Side-chain replacements in a minibinder against a Giovannonibacteria protein

The target was an ATPase/histidine kinase/DNA gyrase B/HSP90 domain protein from Candidatus Giovannonibacteria, possibly represented here by a single domain.

Target sequence: MKKILIIDDDRDFSRLLIGLLSKKYKIFAAYDGEEGLLKTNEIKPDLIILDLKMPKMNGIEFLKKIQTGNQTGELPIPILIVSNLDDTEKISEGIALGVRGYIIKSEENFLTIEQDIDRILL

The site combined a helical surface with neighbouring loops and held both charged and nonpolar residues. A three-helix binder of 63 residues lay against it.

Starting binder: MTPRQREIRRLARELLGRGDATLQEAVDLLKYIDRIAQSEEEFDQLREIFVAELMKAVAAAQQ

A model of the two together, with the target as the first chain:
């Protein structure tokens, strides 16, 4: 069963995704970027769902720390940004760092998020 | 079923049953549940009602 790590300080978002996805995927949660780094190493997830607006270490800082290899835009694990933040600079920065997609929570239908995840993992 | 439980079921049916709610709108109902629950036990009970309606909406969309 493929493993998903959700990194988002909003516990209710994680609860929603667990409710939607736990029949198909093994779901893990972290509630800030530092916890996210630790759990990435422990779990070795197949996908990270990442919020950008978080305390302590925000999502862009997380992306920069998890980046490996010698080339800009190369990430070791597929990352999907799912955030309320509709900010052109942050969106562009995430794309430049090599994320697989950017979903705005206030625009994405709750019934279609599984389909977006399936396209990455299946 | 308590009055608060019935209220949450009605709200969840209205929001999730239409099939056009966003991720944030679904999260906002969970936040409302978190605000009104008077204990962790009640929160779990209200959340189970929300999850039941969520699963009904998912099942309906797959038909």
């Amino acid at each position: 069963m493929k493993k998903i790590l959700i990194i988002d300080d909003d516990r209710d978002f994680s609860r929603l995704l667990i409710g939607l996805l736990s029949k198909k995927y093994k779901i893990f949660a972290a509630y800030d970027g530092e916890e996210g780094l630790l759990k990435t190493n422990e779990i070795k997830p197949d996908l990270i769902i990442l919020d950008l607006k978080m305390p302590k270490m925000n999502g862009i800082e997380f992306l920069k720390k998890i980046q490996t290899g010698n080339q800009t835009g190369e990430l070791p694990i597929p990352i999907l940004i799912v955030s309320n933040l509709d900010d052109t600079e942050k969106i562009s920065e995430g794309i430049a760092l090599g994320v697989r997609g950017y979903i705005i929570k206030s625009e994405e239908n709750f019934l279609t998020i599984e389909q977006d995840i399936d396209r990455i993992l299946l | 079923m308590t009055p608060r439980q019935r209220e949450i079921r009605r709200l969840a049916r209205e929001l999730l049953g239409r099939g056009d709610a966003t991720l944030q709108e679904a999260v906002d109902l969970l936040k409302y549940i978190d605000r009104i629950a008077q204990s962790e036990e009640e929160f779990d009970q209200l959340r189970e009602i929300f999850v039941a309606e969520l699963m009904k909406a998912v099942a309906a969309a797959q038909q």

All structures were computed, and every effect came from comparing modelled interfaces rather than from measurement. Each mutant was made from and judged against the reference, the best design up to that point.

1. The double mutant A21G, L54R underperformed the starting design in silico. Binder A21 had touched target F110, and L54 had lain against target L16, G19, L20 and F110. The mutant could not be placed reliably. A charge in that nonpolar patch was a plausible cause, although the lost alanine methyl may also have mattered.

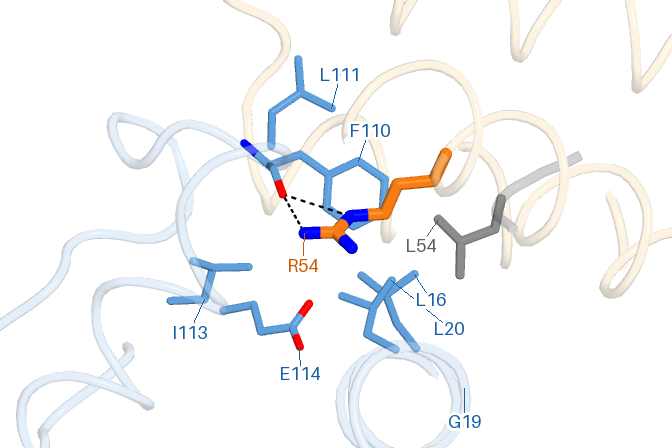
L54R is shown with the old side chain in gray, the new one in orange and target residues, including L16, L20 and F110, in blue. Throughout, dashed lines are the polar contacts of just the one model drawn; the discussion ignores those that don't recur across predictions.

2. Q24N, in helix 2, gave a predicted loss. The glutamine had rested against target K105 and S106, sharing a backbone hydrogen bond with K105. Shortening it by one methylene left the binding geometry uncertain, which suggested that the amide needed its full reach.

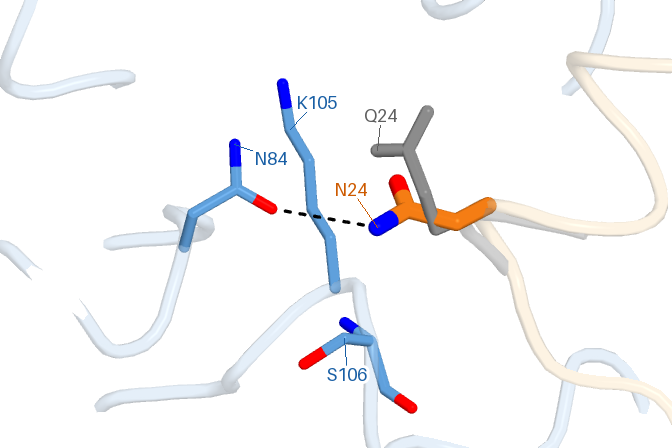
Q24N is shown beside target N84, K105 and S106.

3. D20T with L54M gave a predicted gain, and this mutant became the reference. Binder loop position 20 only grazed target N109 before and after. In helix 3, M54 kept the contacts with target G19, L20 and F110 but lost L16. Flexible methionine may have fitted better, but the contacts did not explain the gain or assign it to either replacement.

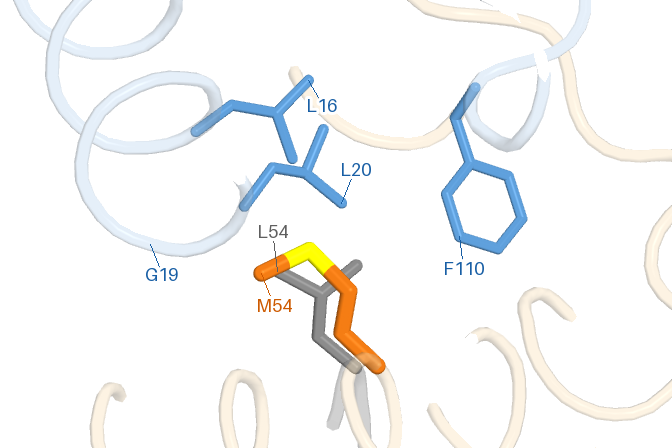
L54M is shown among target L16, G19, L20 and F110.

4. T22V was expected to reduce affinity sharply. The threonine had lain against target S106 and E107, and no dependable pose emerged for the mutant. Valine is similar in size but lacks the hydroxyl, which may have capped the start of binder helix 2.

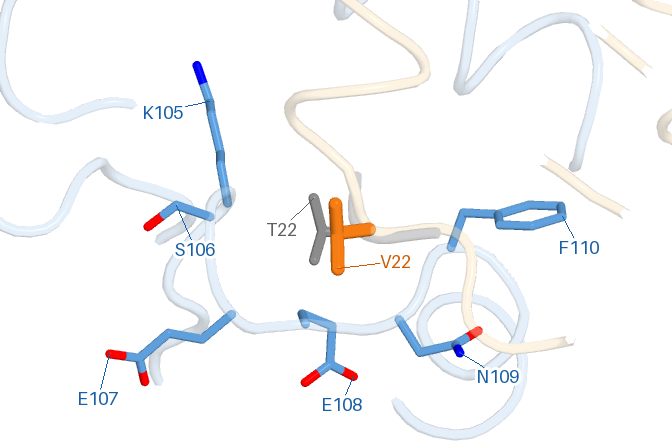
T22V is superimposed on the earlier pose, beside target K105 through F110.

5. With V58I, predicted binding was weaker. This helix 3 residue exchanged its contact with target L111 for one with L20. Both partners were leucines, so the placement of the nonpolar side chain probably mattered more than its added bulk.

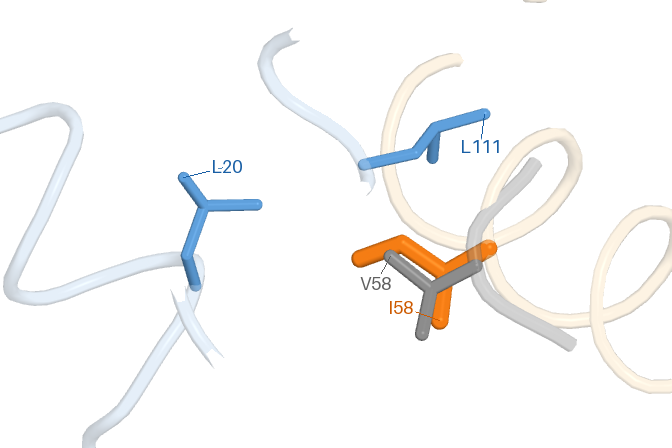
V58I is shown with target L20 and L111.

6. L23D with K31E, both in helix 2, produced a large predicted loss. L23 had nestled among target K105, E108, F110 and I113, while K31 had formed salt bridges with target D10 and D12. The mutant had no reliable pose. Burying one carboxylate and facing another toward two acids could each have been costly.

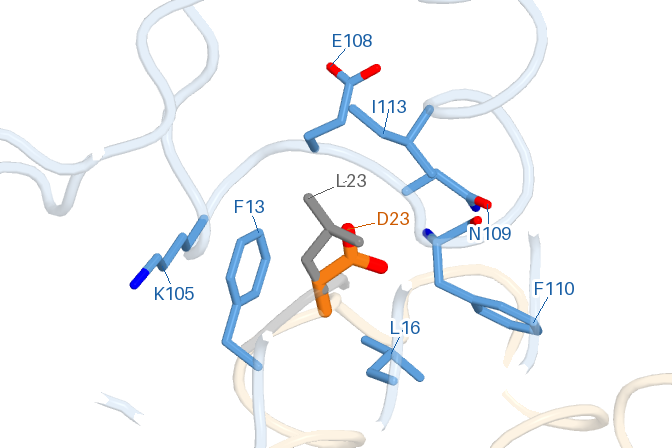
L23D is overlaid on the earlier pose, near target K105, E108, F110 and I113.

7. The mutant carrying A21P and V58R was expected to be a much weaker binder. Proline, which has no amide hydrogen, still touched target F110 but lost the backbone hydrogen bond to it, and the bond from binder G19 to target N109 also disappeared. R58 kept target L111 and added a salt bridge to E114, apparently too little to offset the disturbed loop.

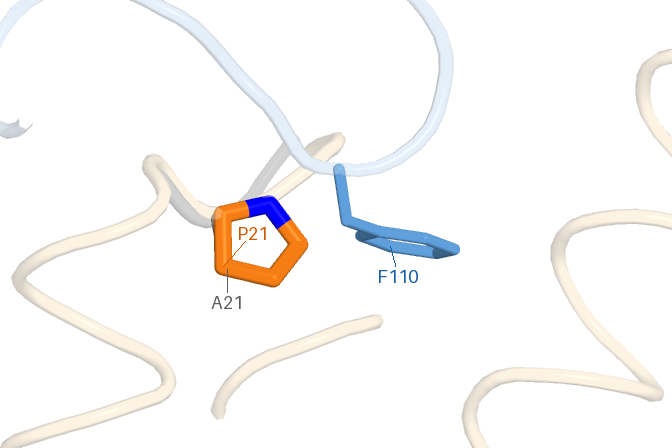
A21P is shown against target F110.

8. L30M, in helix 2, underperformed in silico. Methionine retained target D12 and L16 and added R15, which also gained a salt bridge from binder D34. However, binder A21, M54 and V58 lost their packing against target F110, L20 and L111, respectively. These distant losses may have outweighed the new contacts.

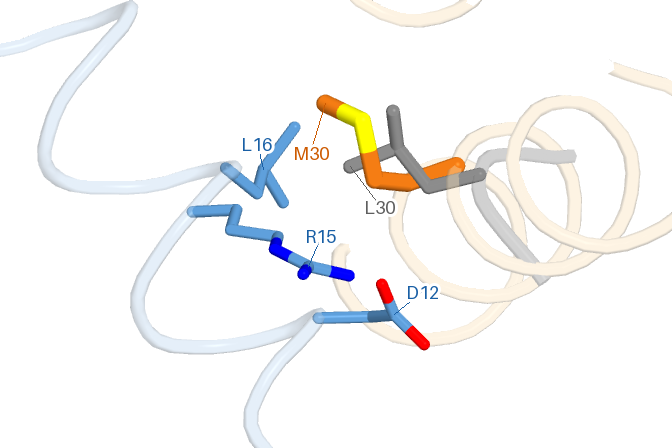
L30M is shown beside target D12, R15 and L16.

9. Predicted binding was far weaker with L30R and K31M. R30 paired with target D12, but it left target L16 and approached the like charge of R15. M31 could not keep the lysine's salt bridges to target D10 and D12. Moving the positive charge by one position thus seemed to spoil both packing and charge pairing.

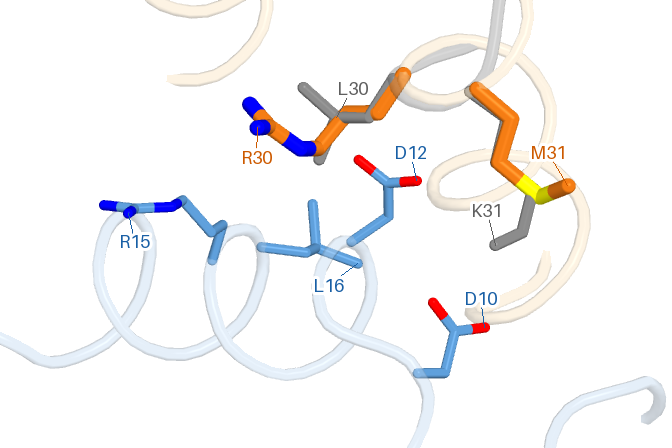
L30R and K31M are shown with target D10, D12, R15 and L16.

10. M54I and A57G together were expected to reduce affinity greatly. Both original helix 3 residues had touched target F110, and M54 had also covered target G19 and L20. No trustworthy pose remained. Branched isoleucine may have fitted poorly, or glycine may have loosened the helix.

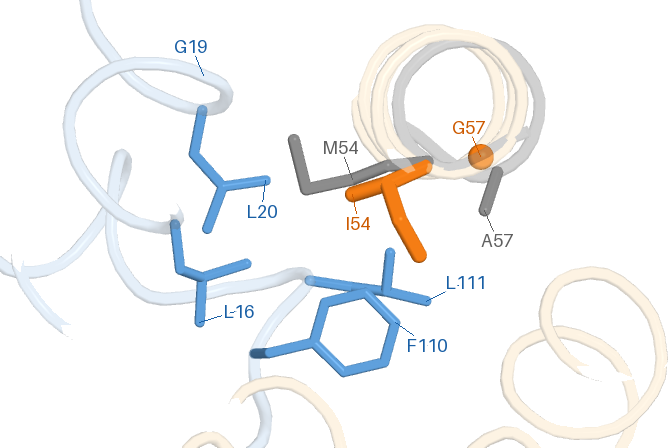
M54I and A57G are shown near target G19, L20 and F110.

11. L16F with M55L was expected to enhance affinity, and both replacements were carried forward. In binder helix 1, F16 met target F110 as leucine had, now with an aromatic ring. L55, in helix 3, brushed target L20 as well as G19. Binder V51, M54 and V58 gained contacts with target G19, L16 and F110, respectively, suggesting that the pair seated helix 3 more closely.

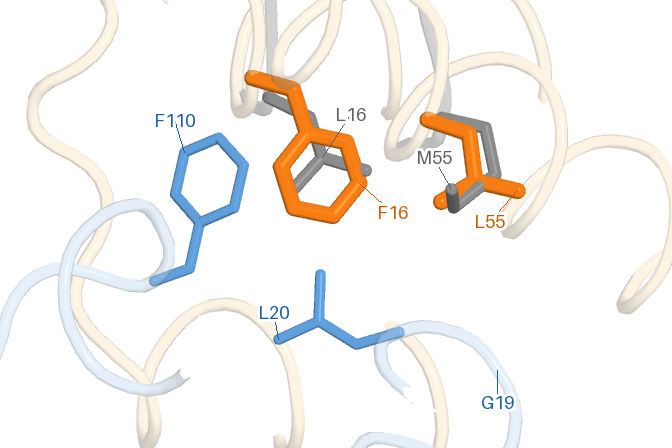
Binder L16F and M55L are shown with target G19, L20 and F110.

12. R47Y, in helix 3, brought a large predicted gain and entered the reference. Arginine had hydrogen-bonded to the backbone of target R15. Tyrosine bonded to the backbones of both target R15 and G19 and leaned against R15, which also formed a salt bridge with binder D34. Removing a positive charge near that target arginine probably helped as well.

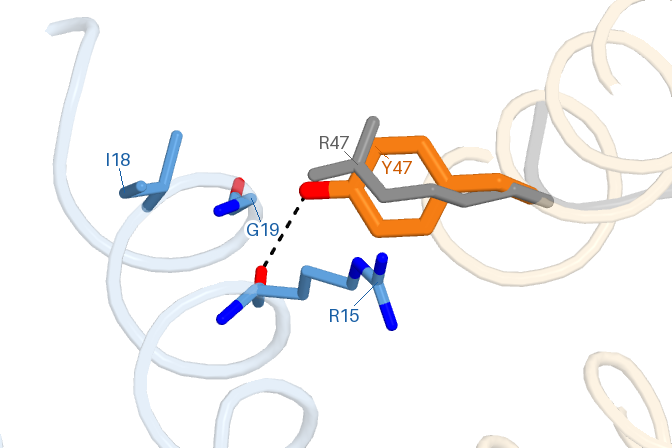
R47Y is shown beside target R15, I18 and G19.

13. T22V combined with L23N underperformed by a wide margin in silico. V22 lost target S106 and E107 and only skimmed F110. N23 hydrogen-bonded to the backbones of target K105 and E108, but of leucine's packing partners it kept only F110. Since T22V alone had caused a large predicted loss, the asparagine's share was uncertain.

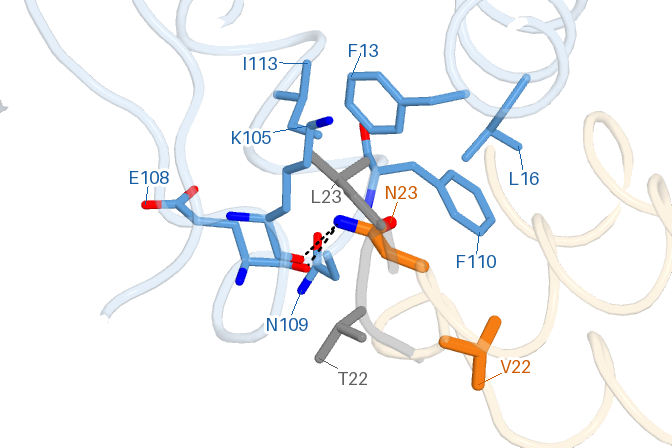
L23N and T22V are shown near target K105, E108, F110 and I113.

14. F43Y with A61L, both in helix 3, left predicted binding essentially unchanged, and neither was kept. Y43 added a hydrogen bond to its contact with target R15, while L61 touched target L111 as alanine had. Binder D34 lost both its salt bridge to target R15 and its unfavourable approach to D12, so the changes may have cancelled.

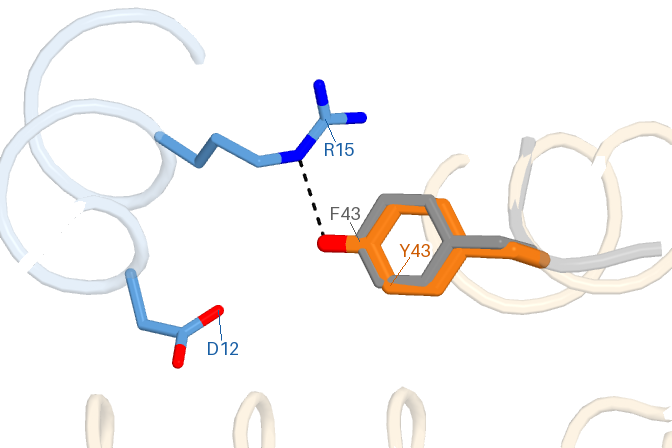
F43Y is shown with target D12 and R15.

15. The G19R, L23Y mutant was expected to be a weaker binder. In the binder loop, R19 lost glycine's backbone hydrogen bond to target N109, and A21 lost its hold on target F110. Y23 left target L16 but reached F13, I103 and N109. Broader packing apparently did not compensate for the loosened loop, which either replacement could have displaced.

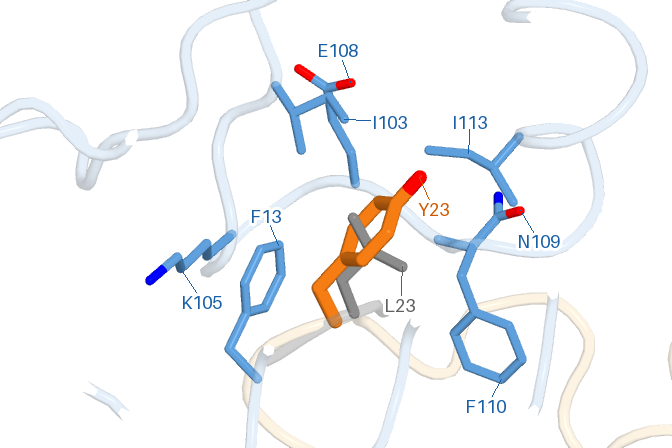
L23Y is shown among target F13, I103, K105, F110 and I113.

16. A26L and L30H, both in helix 2, led to a large predicted loss. A26 had touched target L16, and L30 had spanned target D12, R15 and L16. The mutant's placement was unresolved, so crowding by leucine and a poor fit of polar histidine remained only possibilities.

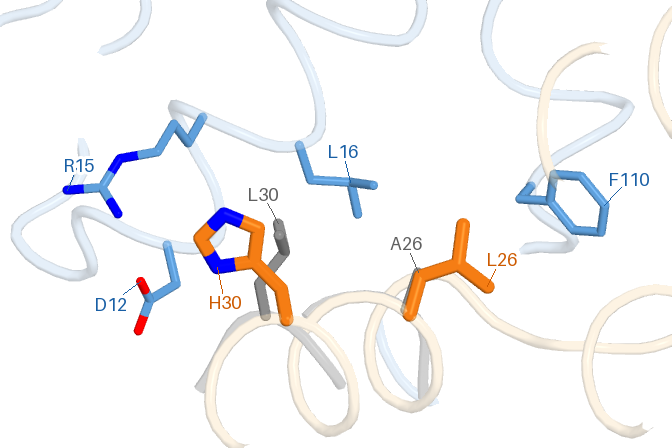
L30H and A26L are shown with target D12, R15, L16 and F110.

17. With L30P and A61G, predicted binding was much weaker. P30 kept only target D12, losing R15 and L16, and G61 let go of target L111. Binder Y47 also traded its hydrogen bond to target G19 for one to L16. Proline probably distorted helix 2, although its effect was not isolated.

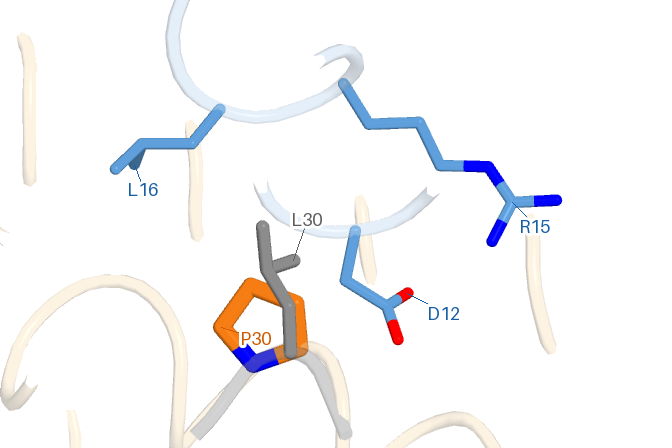
L30P is shown beside target D12, R15 and L16.

18. A21M with Y47N greatly underperformed in silico. M21 preserved alanine's backbone bond and packing with target F110, though binder A57 lost contact with that ring. N47 made no lasting contact where tyrosine had engaged target R15 and G19. Together with mutant 12, this pointed to the missing tyrosine as the likelier cause.

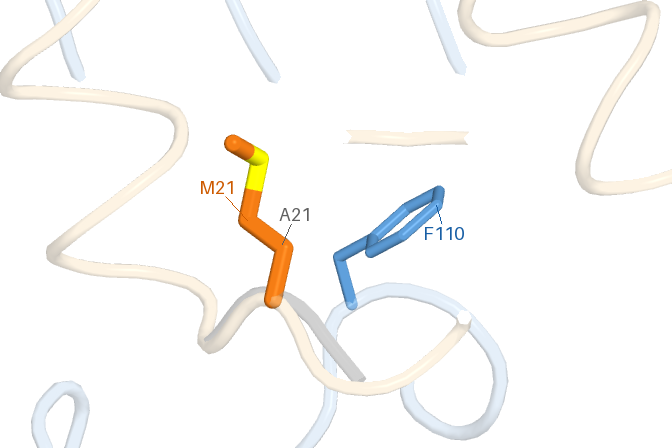
A21M is shown against target F110.

The best design was mutant 12, which carried L16F, D20T, R47Y, L54M and M55L. Its interface was modelled with confidence, and it was expected to be a much stronger binder than the starting design.

Final binder: MTPRQREIRRLARELFGRGTATLQEAVDLLKYIDRIAQSEEEFDQLYEIFVAEMLKAVAAAQQ

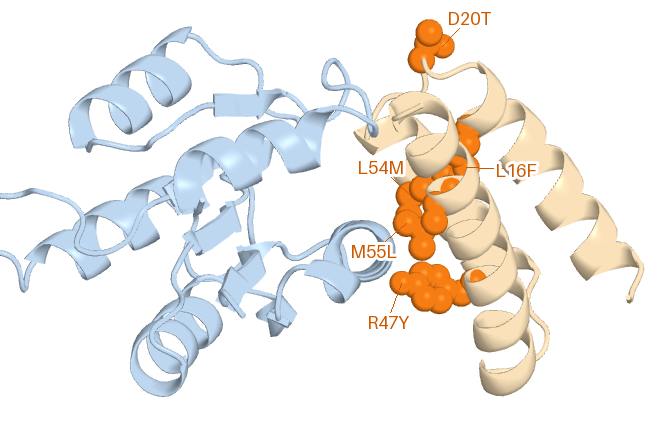
The final complex is shown with the target in pale blue, the binder in pale orange and the replaced side chains as orange spheres.

The predictions favoured a fitted nonpolar surface over target L16, L20, F110 and L111, supplied by binder F16, A21, L23, A26, V27, L30, M54, A57 and V58. Extra bulk was no sure benefit, since leucine outperformed methionine at binder position 30 and valine outperformed isoleucine at 58. Along target K105 to F110, the predictions favoured backbone hydrogen bonds from binder G19, A21, L23 and Q24, with threonine retained at 22 and glutamine at 24.

At the charged end of the site, the favoured arrangement set binder K31 against target D10 and D12, and binder Y47 against target R15 and the nearby backbone. That tyrosine gave the clearest predicted gain from a single replacement. The features to avoid, inferred from double mutants, were charges at binder positions 23, 30 and 54, loss of the positive charge at 31, proline at 21 or 30, and glycine in place of the alanines that touched the target.